The binder covered a patch of β-strands and neighbouring loops on a bacterial TfoX/Sxy family protein, a surface where methionines and other nonpolar side chains lay alongside arginine and lysine.

Target sequence: MAYDETLVVRVRQTLSEMGGADEISMMGGLCFMRGGNMACGVSGERLMVRLGNEAAAKAAKAEDVALLQIGGGRIARAFVTVDPASIADPSSLAAWVSRGVNFADRLPPKNR

The starting design was a helical minibinder of 89 residues: MSLLERMRLLIRKARKIKNELERMLNNPSATEEEVRRALEENAEDIRKFRRAVRIARRDRGLLSEAERREAEYLYMFIGMVKDLVMDEQ

Structure prediction before any mutation:
């Protein structure tokens, strides 16, 4: 697996304060699931966050944020990655994680 | 065919779908549209499989522990693939 396990621990701890999440490994990263819907994850050294197409495109205008690339540089348009420097602060990490959790929680549950 | 036999068939089909999706996601040349098309082509089997998983959650003795764990993993994996390639608002 090719992802930062220290960041995973930080995200897991942050999520524990938000009701937790299920975890699943996929494509060399780790995904955190809420009600069977992807909320966020860790890909390499970067945080991955599900924002939806419009919010992701807007967020990706920032220098420290990019649309998530999957398989051969393909774009997952609803997701962003956030540079590690921008989430070094615990409150910054929590703010990003919260956005992903809030998005996933608005979706119909897949695990019921 | 019995309920159990039908559920096991759906698990086998879901496993094949999962393997196909995984191969596509690991393929540098595969597109989001191709993955979405694979999901659409298998939509009925996925729907039936998801219904079977819900039945197994309610009737916890129906599948073995190992079978239930695999079914839940497949359910989650297919859901994640949909999340990655579906249009979001």
């Amino acid at each position: 697996m090719a992802y930062d396990e220290t960041l995973v621990v930080r995200v897991r701890q942050t999520l524990s304060e938000m009701g937790g999440a299920d975890e699943i490994s996929m494509m060399g990263g780790l995904c955190f699931m809420r009600g069977g819907n992807m909320a966020c994850g860790v890909s390499g050294e970067r945080l991955m966050v599900r924002l939806g197409n419009e919010a992701a495109a807007k967020a990706a205008k920032a220098e420290d944020v990019a649309l998530l690339q999957i398989g051969g540089g393909r774009i997952a348009r609803a997701f962003v990655t956030v540079d590690p420097a921008s989430i070094a602060d615990p409150s910054s990490l929590a703010a990003w994680v919260s956005r992903g959790v809030n998005f996933a929680d608005r979706l119909p549950p897949k695990n019921r | 065919m019995s309920l159990l036999e039908r559920m096991r068939l759906l698990i086998r089909k879901a496993r094949k779908i999962k393997n196909e999706l995984e191969r596509m996601l690991n393929n540098p040349s595969a597109t989001e549209e191709e993955v979405r098309r694979a999901l659409e082509e298998n939509a009925e089997d996925i729907r039936k499989f998801r219904r079977a998983v819900r039945i197994a959650r309610r009737d916890r003795g129906l599948l073995s522990e190992a079978e239930r764990r695999e079914a839940e993993y497949l359910y989650m994996f297919i859901g994640m693939v949909k999340d990655l390639v579906m249009d979001e608002q």

All structures and outcomes here were computed, not measured, with binding predicted from a model's assessment of the interface. Each variant was made from, and compared with, the best design so far, called the working design. Residues belong to the binder unless marked as the target's.

## Variant 1: positions 32 and 35

Two replacements were made in helix 2: glutamate 32 to aspartate and valine 35 to isoleucine. Glu32 had formed a salt bridge with target Arg77, while Val35 had no lasting contact. Predicted affinity was higher, and this became the working design. Asp32 paired with target Arg74, which Ile35 grazed, and Phe77 gained contact with target Met26. Neither replacement could be credited alone.

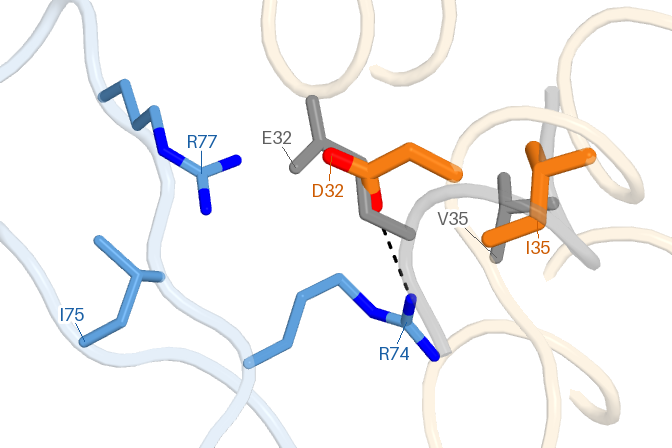
Glutamate 32 to aspartate and valine 35 to isoleucine near target Arg74 and Arg77, with old side chains gray, new ones orange and target residues blue. The close-ups each come from a single predicted structure, whose polar contacts are dashed; only those that persist from model to model count as bonds in the text.

## Variant 2: positions 73, 83 and 88

This variant combined tyrosine 73 to asparagine, aspartate 83 to leucine and glutamate 88 to valine. Tyr73 had rested on target Ile24, and Glu88 had brushed target Asn53. Asp83 had formed salt bridges with target Arg50 and Lys110 and a hydrogen bond to the backbone of target Met38.

A large predicted loss followed, and the variant could not be placed reliably on the target. Leucine can make none of aspartate's polar bonds, a plausible cause, though the other replacements may have contributed.

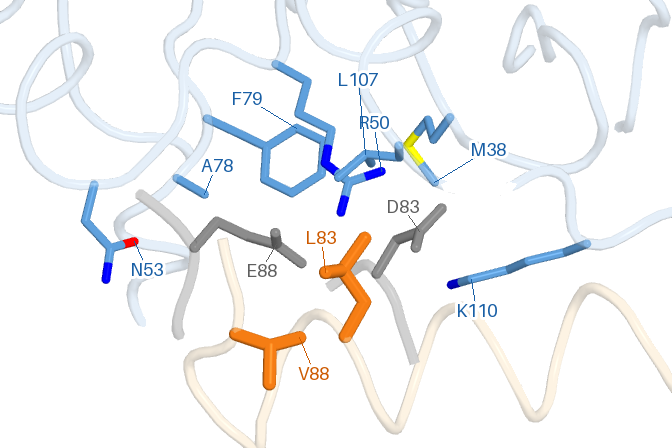
Aspartate 83 to leucine and glutamate 88 to valine, with target Met38, Arg50, Asn53 and Lys110.

## Variant 3: position 26

In helix 1, asparagine 26 to arginine altered a residue lying against target Met27. Predicted binding was essentially unchanged, so Asn26 stayed. Arginine touched the same methionine, apparently finding no partner for its charge.

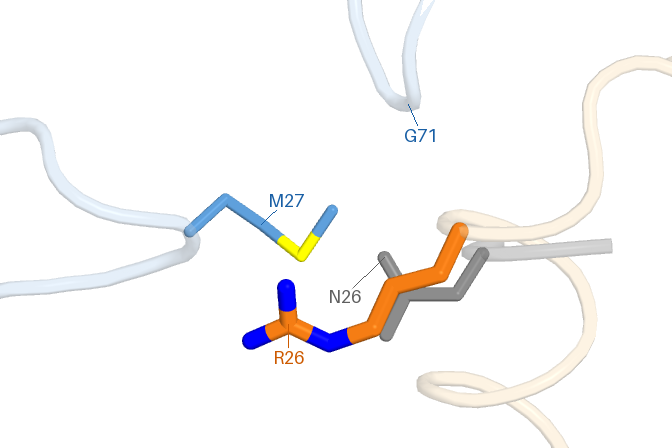
Asparagine 26 to arginine, beside target Met27.

## Variant 4: positions 83 and 88

Aspartate 83 to glutamine and glutamate 88 to glutamine neutralized two acids, the first bridging target Arg50 and Lys110, the second skimming target Asn53. The pair scored below the working design and was dropped. Both glutamines hydrogen-bonded to target Arg50, and Gln83 to the backbone of target Gly36 and Met38. These neutral bonds probably could not repay the lost salt bridges.

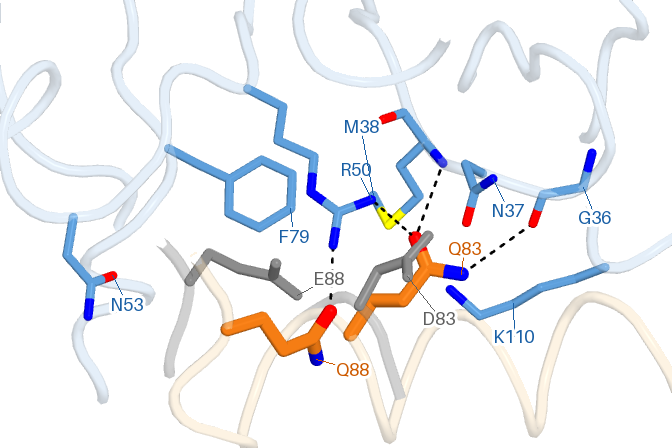
Aspartate 83 and glutamate 88 to glutamine, near target Gly36, Met38 and Arg50.

## Variant 5: position 88

Glutamate 88 to serine changed only the loop residue that brushed target Asn53. Predicted affinity held level, and serine was not kept. It touched target Phe103, while Arg54 gained a hydrogen bond to the backbone of target Arg112. The charge at 88 seemed dispensable, pointing to position 83 for the preceding loss.

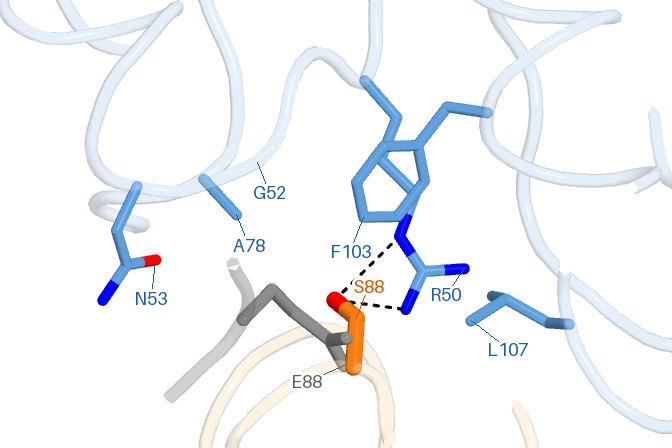
Glutamate 88 to serine, with target Asn53 and Phe103.

## Variant 6: position 50

Arginine 50 to threonine shortened a helix 2 side chain in faint contact with target Asn111. The variant scored about even with the working design, which remained. Thr50 had no regular partner, but there was apparently little to lose.

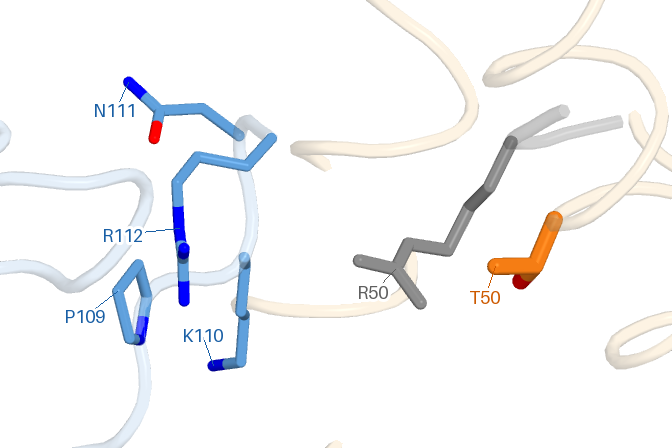
Arginine 50 to threonine, near target Lys110 and Asn111.

## Variant 7: position 54

One turn along, arginine 54 to asparagine replaced a residue without a persistent target contact. The result was a predicted gain, and Asn54 was carried forward. It only grazed target Asn111 and Arg112, so contacts explained little. Removing a positive charge near the target's basic tail may have eased repulsion.

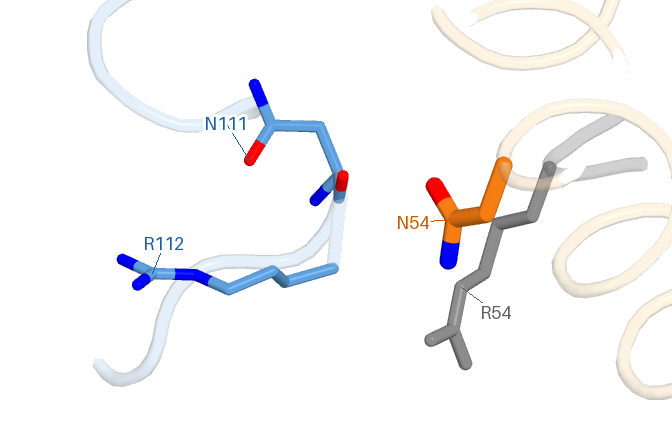
Arginine 54 to asparagine, beside target Asn111 and Arg112.

## Variant 8: position 76

In helix 3, methionine 76 to leucine changed a side chain seated on target Ile24 and Met33. This was predicted to impair binding, and methionine stayed. Leucine kept both partners and added target Asp22, while Tyr75 reached target Asn111, so the contacts did not explain the loss.

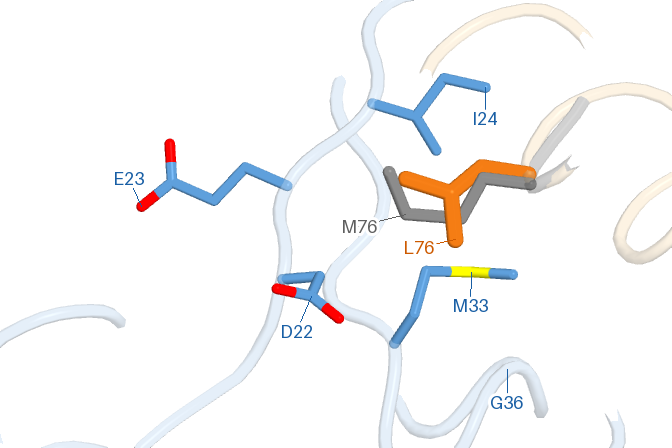
Methionine 76 to leucine, with target Asp22, Ile24 and Met33.

## Variant 9: position 77

Phenylalanine 77 to leucine removed a ring that had leaned on target Met26. The variant scored above the working design and succeeded it. Leu77 touched both Ile24 and Met26 of the target, perhaps fitting that nonpolar strand more easily in this setting, although Glu88 lost a hydrogen bond to target Asn53.

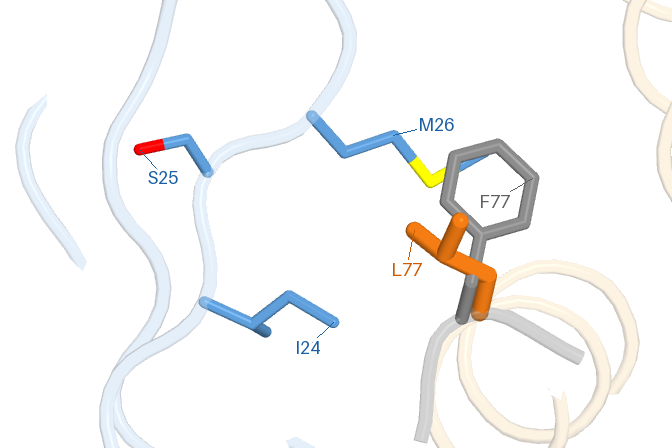
Phenylalanine 77 to leucine, beside target Ile24 and Met26.

## Variant 10: position 80

Next came methionine 80 to leucine, at a residue nestled among target Ile24, Met26, Cys31, Met33 and Met38. Predicted affinity was far lower, and Met80 was retained. Leucine no longer reached target Ile24 or Met33, and Asp83 stopped packing against target Met38. Spanning this patch probably required methionine's length and flexibility.

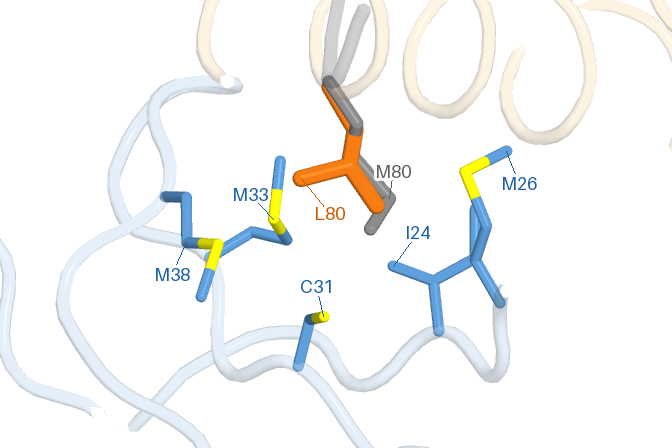
Methionine 80 to leucine, among target Ile24, Met26, Cys31, Met33 and Met38.

## Variant 11: position 76

Methionine 76 to leucine was tried again, now beside Leu77, with the methionine still on target Ile24 and Met33. It was predicted to destabilize the complex and was set aside. Leucine held only target Ile24, and Glu88 lost a hydrogen bond to the backbone of target Asn53. Sparser packing may have mattered, but could not account for variant 8.

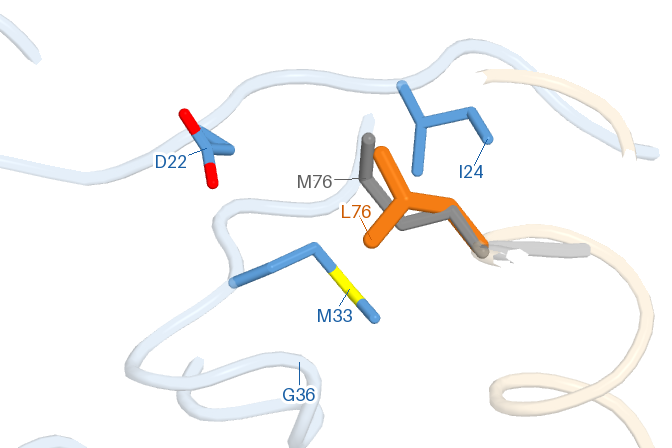
Methionine 76 to leucine, near target Ile24 and Met33.

## Variant 12: position 22

Glutamate 22 to glutamine neutralized a helix 1 residue with no stable target partner. There was no appreciable predicted change, and Glu22 stayed. Gln22 brushed target Met26 and Leu84 met target Met27, additions that seemed too marginal to matter.

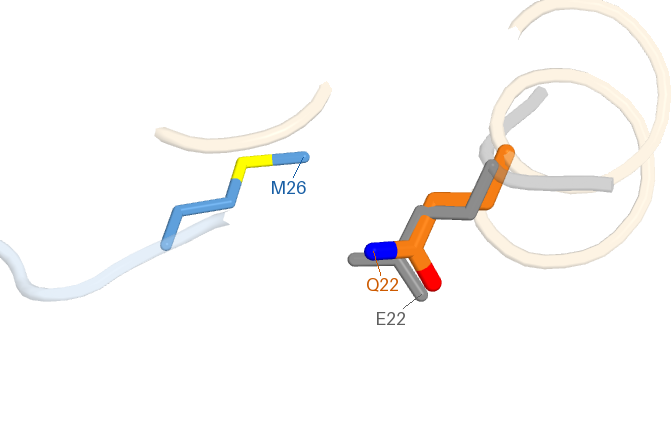
Glutamate 22 to glutamine, near target Met26.

## Variant 13: position 85

Valine 85 to phenylalanine enlarged a helix 3 residue that had made no sustained contact with the target. The variant scored far below the working design and was discarded. The ring reached target Ile70 and Arg74, but Lys82 left target Lys110, and Glu88 lost its bond to the backbone of target Asn53. The added bulk may have unseated the helix.

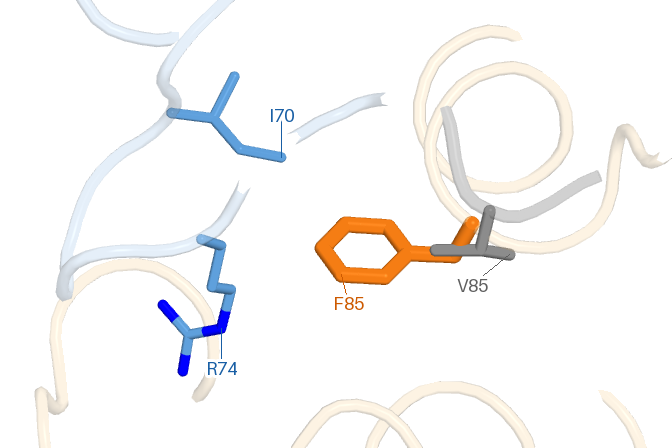
Valine 85 to phenylalanine, beside target Ile70 and Arg74.

## Variant 14: positions 77, 82 and 88

Leucine 77 to phenylalanine, a reversal, came with lysine 82 to glutamate and glutamate 88 to aspartate. Leu77 had touched target Ile24 and Met26; Lys82, target Lys110; and Glu88, target Gly52 and Asn53. Together they were predicted to improve binding, and all three were kept.

Phe77 lay on target Ile24, Glu82 on target Lys110, and Asp88 grazed target Asn53. The binder's Arg50 and Asn54 gained contacts with the target's tail, although two other hydrogen bonds there disappeared. An acid facing a lysine plausibly relieved repulsion, but no variant isolated that effect.

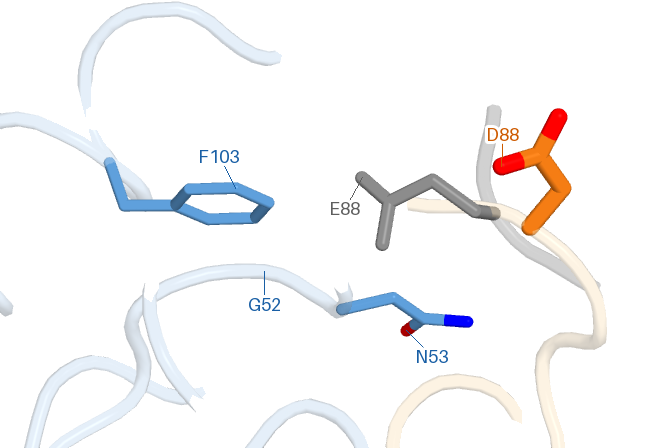
Glutamate 88 to aspartate, with target Gly52, Asn53 and Phe103.

## Variant 15: position 84

Leucine 84 to methionine altered a residue pressed against target Met38, Ile70 and Phe79. The predicted loss was large, so leucine remained. Methionine traded target Phe79 for target Met26, Tyr75 lost two hydrogen bonds, and Phe77 left target Ile24. Leucine's branched shape probably helped position the whole helix.

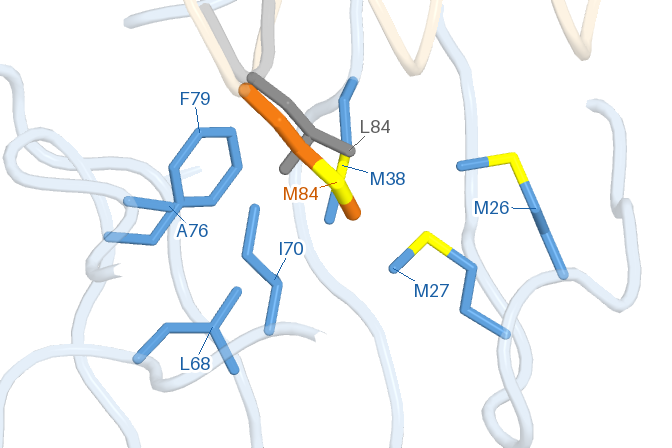
Leucine 84 to methionine, among target Met26, Met38, Ile70 and Phe79.

## Variant 16: positions 50 and 75

Arginine 50 to glutamine was paired with tyrosine 75 to lysine. Both old residues had lain against target Lys110 and Asn111, and Tyr75 had hydrogen-bonded to target Asn111 and the backbone of target Gly35. Predicted affinity was much lower, and neither was kept. Gln50 made no lasting contact, Lys75 scarcely reached the tail, and Asn54 lost target Asn111. A new salt bridge from Glu82 to target Lys110 apparently could not offset the lost packing and hydrogen bonds.

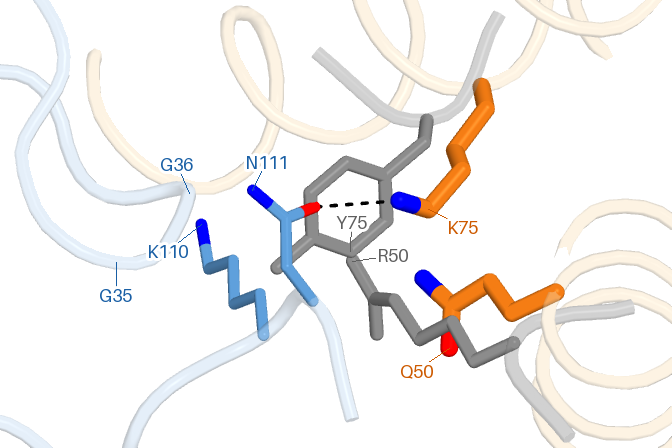
Tyrosine 75 to lysine and arginine 50 to glutamine, near target Gly35, Lys110 and Asn111.

## Variant 17: positions 25 and 83

Leucine 25 to isoleucine accompanied aspartate 83 to glutamine. Leu25 had contacted target Met27 and Arg74, while Asp83 had bridged target Arg50 and Lys110. The pair was predicted to impair binding severely and was dropped. The binder shifted, with Ile25 against target Ile70 and Arg74, and Gln83 hydrogen-bonded to target Asn37, Met38 and Arg50. Lost salt bridges were again a likely cause, though Ile25 may have shared the blame.

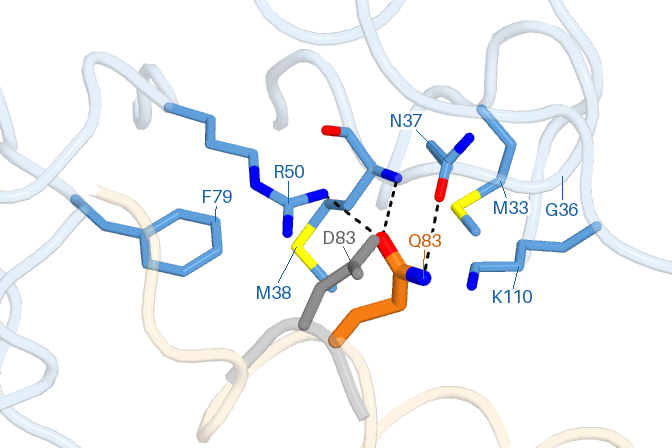
Aspartate 83 to glutamine, with target Asn37, Met38, Arg50 and Lys110.

## Variant 18: position 76

Methionine 76 to leucine was made with the methionine now lying on target Asp22, Glu23 and Ile24. It brought a predicted gain and was kept. Leucine touched target Asp22, Ile24 and Met33, just as in variant 8, so its own contacts did not explain the reversal. The replacements from variant 14 had probably changed which side chain fitted best.

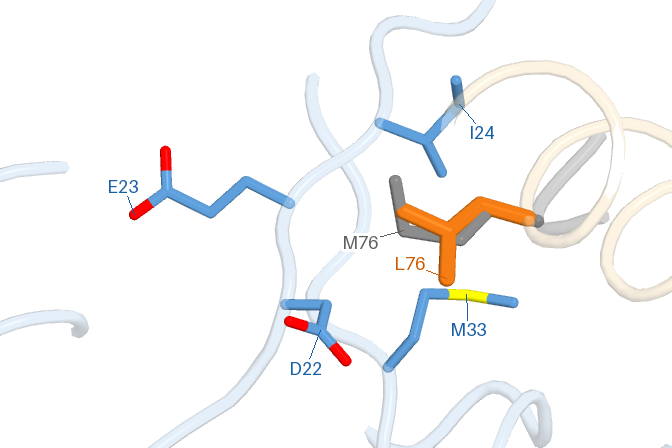
Methionine 76 to leucine, with target Asp22, Glu23, Ile24 and Met33.

## The resulting design

Variant 18 was the best overall, with predicted affinity far higher than at the start. It differed by Asp32, Ile35, Asn54, Leu76, Glu82 and Asp88.

Final sequence: MSLLERMRLLIRKARKIKNELERMLNNPSATDEEIRRALEENAEDIRKFRRAVNIARRDRGLLSEAERREAEYLYLFIGMVEDLVMDDQ

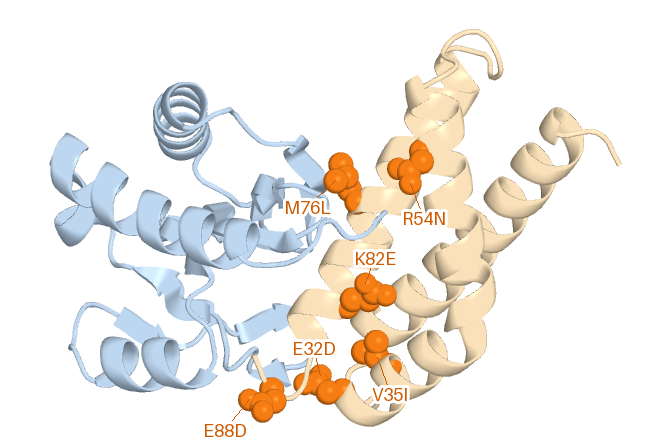
The final complex, with the target pale blue, the binder pale orange and side chains differing from the start as orange spheres.

The predictions favored an interface carried by helix 3: a long, flexible methionine at 80 across the target's nonpolar strands, a branched leucine at 84 against target Phe79, and an aspartate at 83 pairing with target Arg50 and Lys110. Along the target's basic tail they favored asparagine at 54, tyrosine at 75 and glutamate at 82, although the evidence for 75, 82 and 83 came only from combined replacements. Positions 76 and 77 suited nonpolar residues whose best shape seemed to depend on their neighbours, while 22, 26 and 88 tolerated polar alternatives.

The predictions argued against neutralizing position 83, putting a bulky ring at 85, placing arginine at 54, or treating leucine and methionine as interchangeable at 80 and 84.